# Mutating a nanobody against a SAF domain protein

The target is a SAF domain protein from Alteromonadales, or possibly one domain of it: MSEIILINNEDNVLICCSPLKKGQEISIDSVKYKLESDLDIGHKIARKALSKGDKVIKYGVSIGSMLSDTEIGQHVHLHNMKSDYISSHTRQSKVGEA

The starting nanobody, numbered sequentially along its chain: QVQLQESGGGLVQAGGSLRLSCKASGITISTYFMTWYRQAPGKERELVALIKPDGRINTVDSVKGRFTISRDNVQNTVYLEMNNLKPEDTAVYYCNALLVSEGVSYWGQGTQVTVSS

Computed backbone of the complex, before any changes:
Amino acid sequence: MSEIILINNEDNVLICCSPLKKGQEISIDSVKYKLESDLDIGHKIARKALSKGDKVIKYGVSIGSMLSDTEIGQHVHLHNMKSDYISSHTRQSKVGEA
Amino acid sequence: QVQLQESGGGLVQAGGSLRLSCKASGITISTYFMTWYRQAPGKERELVALIKPDGRINTVDSVKGRFTISRDNVQNTVYLEMNNLKPEDTAVYYCNALLVSEGVSYWGQGTQVTVSS
Repeated sequence: MSEIILINNEDNVLICCSPLKKGQEISIDSVKYKLESDLDIGHKIARKALSKGDKVIKYGVSIGSMLSDTEIGQHVHLHNMKSDYISSHTRQSKVGEA
Repeated sequence: QVQLQESGGGLVQAGGSLRLSCKASGITISTYFMTWYRQAPGKERELVALIKPDGRINTVDSVKGRFTISRDNVQNTVYLEMNNLKPEDTAVYYCNALLVSEGVSYWGQGTQVTVSS
């Protein structure tokens, strides 16, 4: 419970505030779930089932979109989401791609 | 009225040190998760370090051994002592107070830290 936090009530992800281990039991909205991987502090966990194309809401704003379906309690990161942040360097480089 | 006011940021050369402060009013920080976040241009805001109500501390690996979070419950202030600063530490640093039982959080306006090479 105190090992994961909800930063904004509108968020569909929770943030790890302690290192968590694969197989560790966590509580999300009073329901128990078992972690499928080790997660470091600062990483995101799905607060609800998310579908491909769903926006990832953190701090009350969209930070990206899901690339695949994800269940409650699963890790949300670059393996299953894309970021909507574009660095000035990256944005300039993408202009040349078709 | 809840306010978190960060201070202590500035321009510093690589290898230097800064101490950030977050002075709170309208809440008692000892009952909150107090967290430092940072946001570099073009990047998402990232957790740096936190201190829990029970006093336990967690720090991200990228700054572990260089940054230390602490609090003074009498002064109602949270600190981030930053040593051996690197250009990649350049960011706006934000203080956050979260009351987990109520799902309520507050943000400061941030303080700029710029580390020159």

All structures and outcomes below are a model's predictions, plausible but untested by experiment.

Mutant 1. F33Y, in CDR1, scores below the starting nanobody, which remains the template. The binder's Phe33 rests against target Ser2, Ile5 and Cys17. Tyrosine adds only a hydroxyl to that ring, yet the model cannot place the mutant reliably, so there are no new contacts to explain the loss.

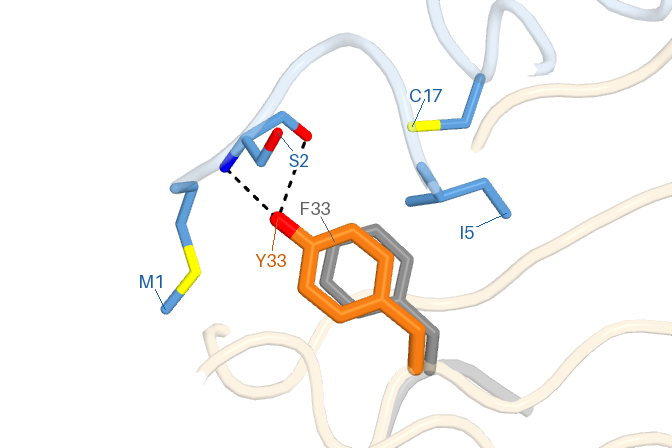
F33Y beside target Met1, Ser2, Ile5 and Cys17, with the old side chain in gray, the new one in orange and target residues in blue. The close-ups each come from a single predicted structure, whose polar contacts are dashed; the description keeps to bonds found in a majority of the models.

Mutant 2. G103V, in CDR3, is a predicted gain. Glycine has no side chain and only grazes target Asn9, whereas valine lies against Leu6, Asn8 and Asn9. The small branched group probably covers surface that glycine leaves bare, and it may also make the loop less flexible. This mutant becomes the template.

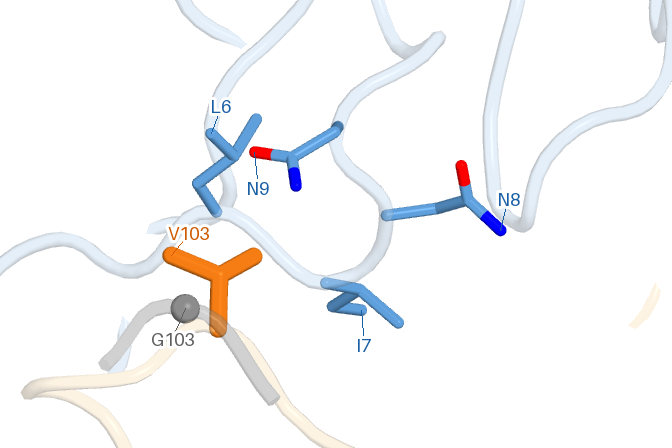
G103V with target Leu6, Ile7, Asn8 and Asn9.

Mutant 3. V103I is a much poorer predicted binder than the template. Valine's contacts with target Leu6, Asn8 and Asn9 give way to a complex with no dependable geometry. Isoleucine is just one carbon larger, which suggests that space is limited here, though no clash can be confirmed. Val103 stays.

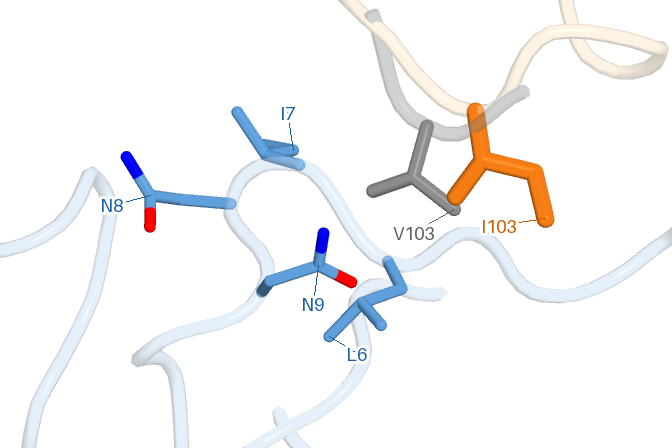
V103I overlaid on the template's pose, near target Leu6, Ile7, Asn8 and Asn9.

Mutant 4. L50F, in CDR2, brings a large predicted loss. The template's Leu50 sits against target Cys17, and with phenylalanine the model finds no convincing way to dock the nanobody. A rigid aromatic ring may be too bulky for a spot that accommodates an aliphatic chain. The mutation is dropped.

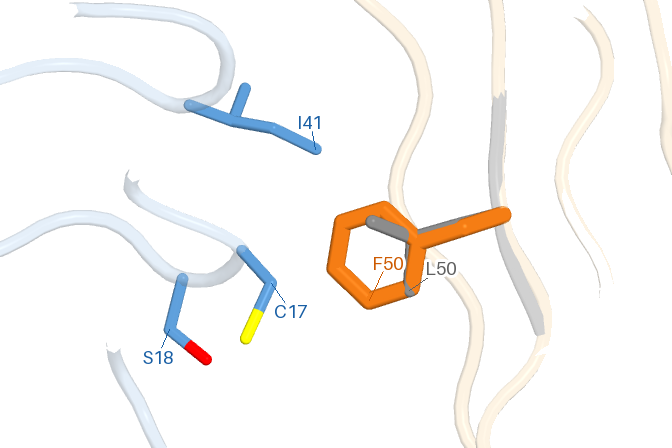
L50F overlaid on the template's pose, near target Cys17, Ser18 and Ile41.

Mutant 5. F33Y, now made alongside Val103, scores above the template. Phe33 touches target Ile5 and Cys17. Tyr33 keeps Ile5, trades Cys17 for Met1 and forms a hydrogen bond to the backbone of Ser2. A ring with a polar tip seems to suit the target's N-terminus, which offers both nonpolar side chains and backbone groups. The same mutation is a loss in mutant 1, and the two backgrounds differ only by G103V, so Val103 may steady an arrangement that tyrosine can use. The template now carries F33Y/G103V.

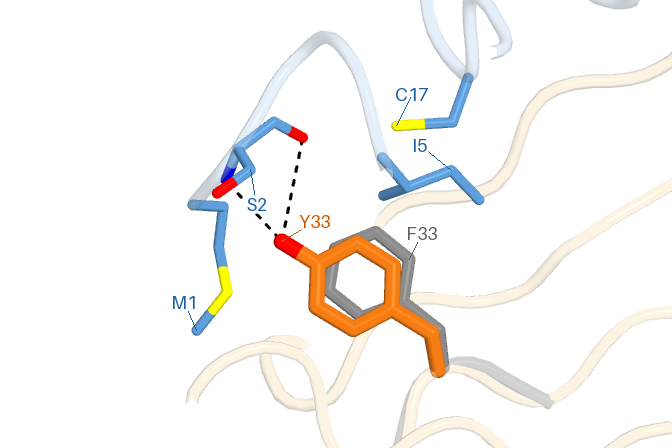
F33Y with target Met1, Ser2, Ile5 and Cys17.

Mutant 6. L98F, in CDR3, is predicted to be very harmful. Leu98 lies against target Ile5 and Ile7. Phenylalanine keeps both and reaches Leu6 too, but the binder's Lys52 loses its hydrogen bond to the backbone of target Ser2. The larger ring may shift the nanobody enough that a local contact costs an interaction in another loop. Leu98 is retained.

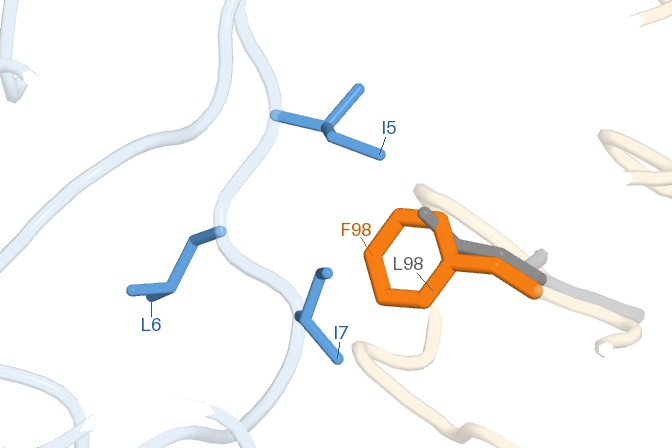
L98F with target Ile5, Leu6 and Ile7.

Mutant 7. N58T, in CDR2, scores far below the template. Asn58 hydrogen-bonds to the backbone of target Cys17 and also rests against Cys17 and Ile41. The threonine mutant has no trustworthy placement. Its shorter, branched side chain plausibly cannot put a polar group where asparagine puts its amide, and the template keeps Asn58.

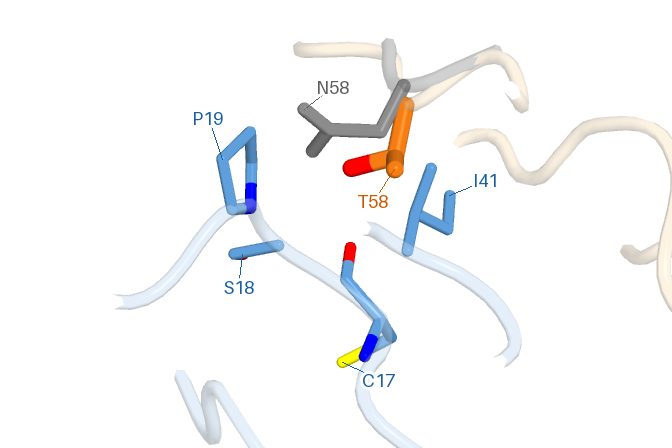
N58T overlaid on the template's pose, near target Cys17, Ser18, Pro19 and Ile41.

Mutant 8. V103L has a strongly negative predicted effect. Of valine's target partners, Leu6, Asn8 and Asn9, leucine retains only Leu6. The bond from binder Lys52 to the target's Ser2 backbone also disappears. Together with V103I, this suggests that a compact shape matters more here than added hydrophobic surface. Valine remains.

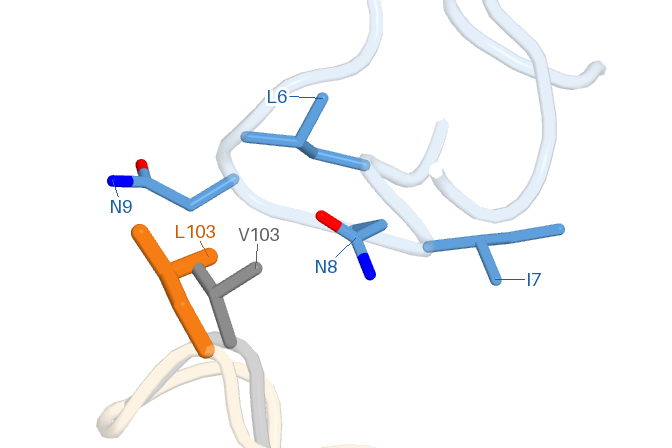
V103L with target Leu6, Ile7, Asn8 and Asn9.

Mutant 9. L50I is a better predicted binder than the template. Leu50 contacts target Cys17 and Ile41 in this background, while Ile50 contacts only Cys17. Nearby, however, the binder's Asn58 gains a hydrogen bond to target Ser18. Isoleucine has the same volume as leucine but branches closer to the backbone, which may let CDR2 settle into a better position without the bulk of phenylalanine. The template becomes F33Y/L50I/G103V.

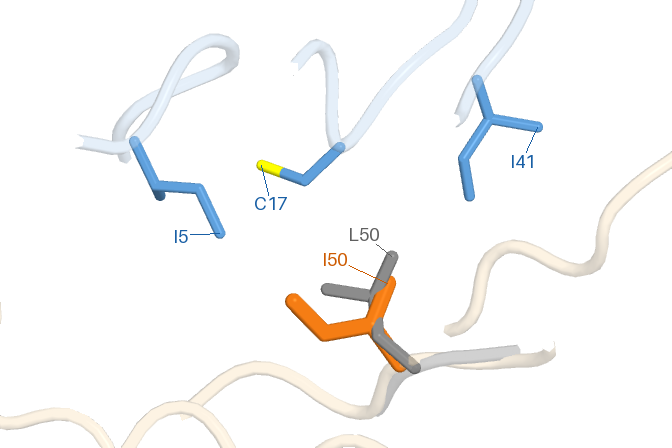
L50I with target Ile5, Cys17 and Ile41.

Mutant 10. L98F, now made alongside Ile50, is a large predicted loss. As before, the ring adds target Leu6 to leucine's contacts with Ile5 and Ile7. This time the binder's Asn58 loses both its packing against target Cys17 and its hydrogen bond to Ser18. In both backgrounds, extra bulk at position 98 appears to disturb CDR2. The template is unchanged.

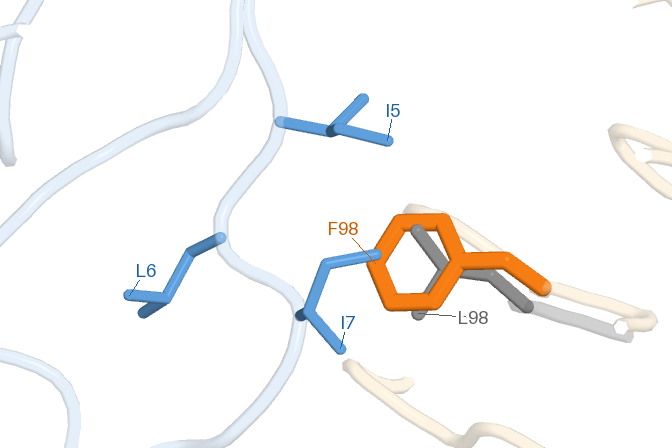
L98F beside target Ile5, Leu6 and Ile7.

Mutant 11. Y33D scores far below the template. Tyrosine's contact with target Met1 and its bond to the Ser2 backbone vanish, and aspartate scarcely reaches Ile5. Binder Lys52 and Pro53 also let go of Met1, and Lys52 loses a hydrogen bond to target Ser18. Binder Tyr37 gains contact with target Ile7, and binder Glu44 forms a salt bridge with target Lys44, but these do not compensate. A short, charged side chain is probably a poor match for the nonpolar Met1 and Ile5. Tyr33 stays.

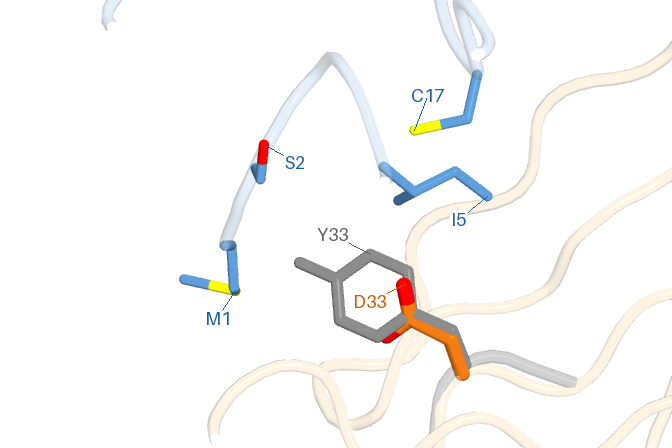
Y33D with target Met1, Ser2, Ile5 and Cys17.

Mutant 12. V100I, in CDR3, is predicted to be harmless, scoring about level with the template. Valine only brushes target Ser2 and Ile5, and isoleucine adds an equally faint contact with Ile4. The position seems to lie at the edge of the interface, where another carbon makes little difference. The template keeps Val100.

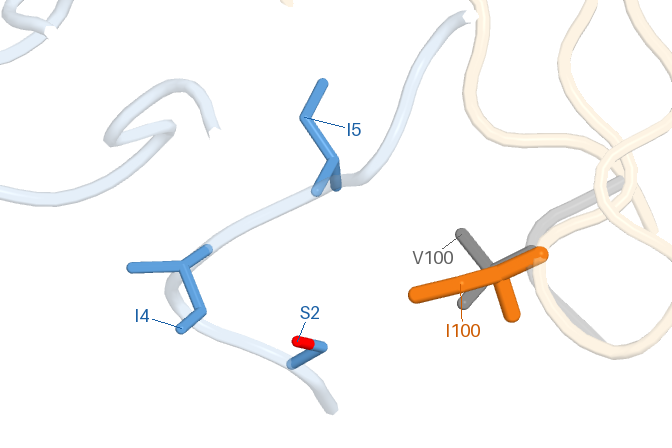
V100I with target Ser2, Ile4 and Ile5.

Mutant 13. Y33L is a much poorer predicted binder. Leucine preserves the contact with target Ile5, but neither touches Met1 nor bonds to Ser2. Binder Lys52 and Pro53 lose Met1 as well, and Asn58 loses its packing against target Cys17, although binder Leu47 picks up target Gly42. Hydrophobicity alone appears insufficient, and tyrosine's reach and hydroxyl may help hold the target's N-terminus against CDR2. The mutation is not kept.

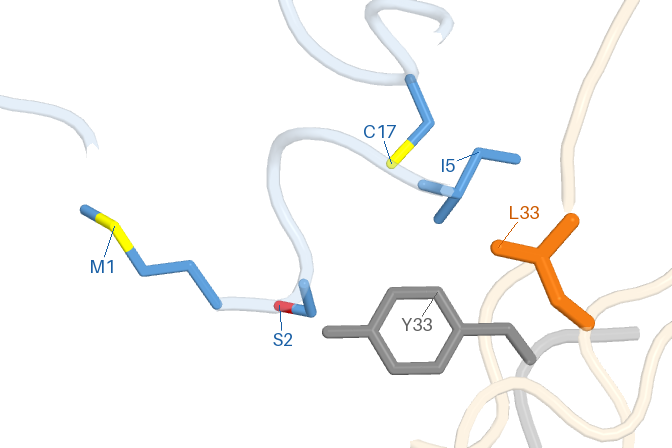
Y33L with target Met1, Ser2, Ile5 and Cys17.

Mutant 14. For Y33R, the predicted effect is strongly negative. Where tyrosine engages target Met1, Ser2 and Ile5, arginine leaves the model unsure how the proteins meet. Arginine is long and can donate hydrogen bonds, but a flexible, charged chain probably cannot replace an aromatic ring on this surface. Tyr33 is retained.

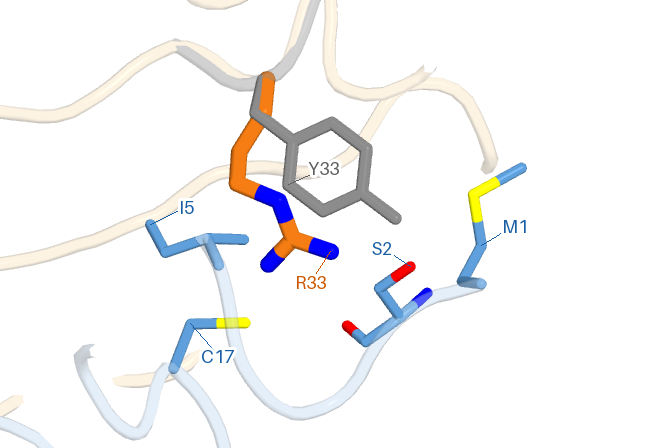
Y33R overlaid on the template's pose, near target Met1, Ser2, Ile5 and Cys17.

Mutant 15. L98I is predicted to be very harmful. Isoleucine keeps target Ile7 but loses Ile5. Binder Val100 now meets Ile5 and binder Leu47 meets target Gly42, yet CDR2 gives up several interactions: Lys52 no longer bonds to the target's Ser2 backbone, and Asn58 loses its Cys17 packing and Ser18 bond. The swap that helps at position 50 thus hurts here, perhaps because leucine's shape is needed to span both target isoleucines. Leu98 stays.

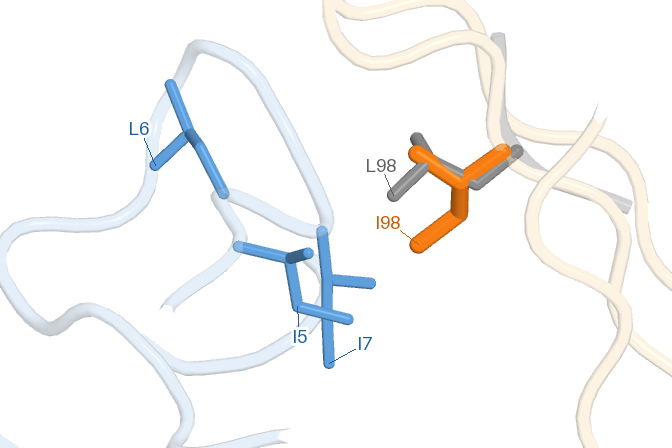
L98I with target Ile5, Leu6 and Ile7.

Mutant 16. L98E gives a large predicted loss. The mutant cannot be positioned with any certainty, so its contacts are unknown. In leucine's place, glutamate would put a charge against target Ile5 and Ile7, whose side chains cannot replace the water around a carboxylate. That is a likely cause of the loss, and the template is unchanged.

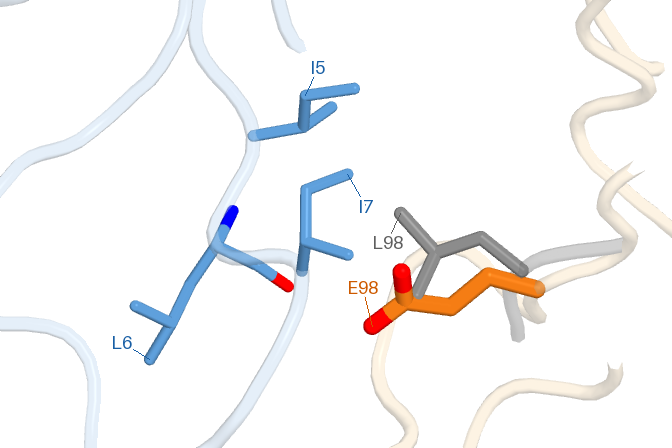
L98E overlaid on the template's pose, near target Ile5, Leu6 and Ile7.

The best design overall is F33Y/L50I/G103V, a far better predicted binder than the starting nanobody, with a confidently modelled interface.

Its sequence: QVQLQESGGGLVQAGGSLRLSCKASGITISTYYMTWYRQAPGKERELVAIIKPDGRINTVDSVKGRFTISRDNVQNTVYLEMNNLKPEDTAVYYCNALLVSEVVSYWGQGTQVTVSS

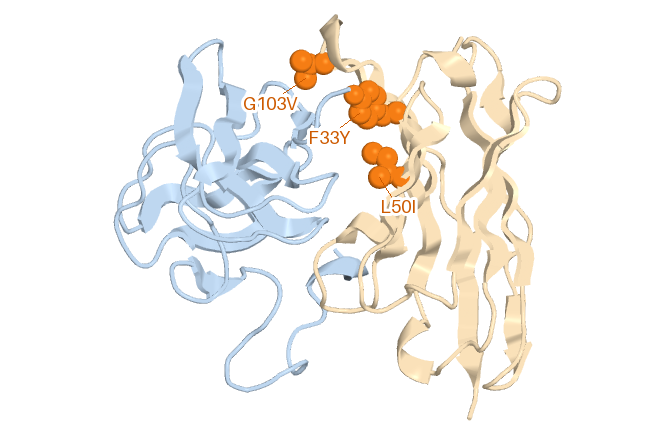
The whole final complex, with the target in pale blue, the binder in pale orange and the side chains of F33Y/L50I/G103V as orange spheres.

The predictions favor a binder that fits closely along the target's N-terminal stretch, from Met1 to Asn9, while also holding Cys17, Ser18 and Ile41. At binder position 33 they favor tyrosine, which combines nonpolar contact with a backbone hydrogen bond, though its advantage appears only once Val103 is present. In CDR3 they favor that compact valine against target Leu6, Asn8 and Asn9, and leucine at 98 across Ile5 and Ile7.

In CDR2, the preferred residues are an aliphatic isoleucine at 50, against target Cys17, and asparagine at 58, bonding to the Cys17 backbone and Ser18. Binder Lys52 bonds to target Ser2 and Ser18, and joins Pro53 and Asp54 around target Met1. The binder's framework contributes too: Tyr37, Arg45 and Trp107 meet target Tyr59, Leu47 and Val60 meet target Ile41, and Glu44 pairs with target Lys58. Positions 52 to 54 and the framework are not mutated here, so their preferences are unknown, as is the effect of binder Asp61 lying near the similarly charged target Asp40.

The predictions argue against aspartate, arginine or leucine at 33, phenylalanine at 50, threonine at 58, phenylalanine, isoleucine or glutamate at 98, and the larger aliphatic side chains at 103. More broadly, they disfavor mutations that add a contact in one place while costing CDR2 its hydrogen bonds to the target.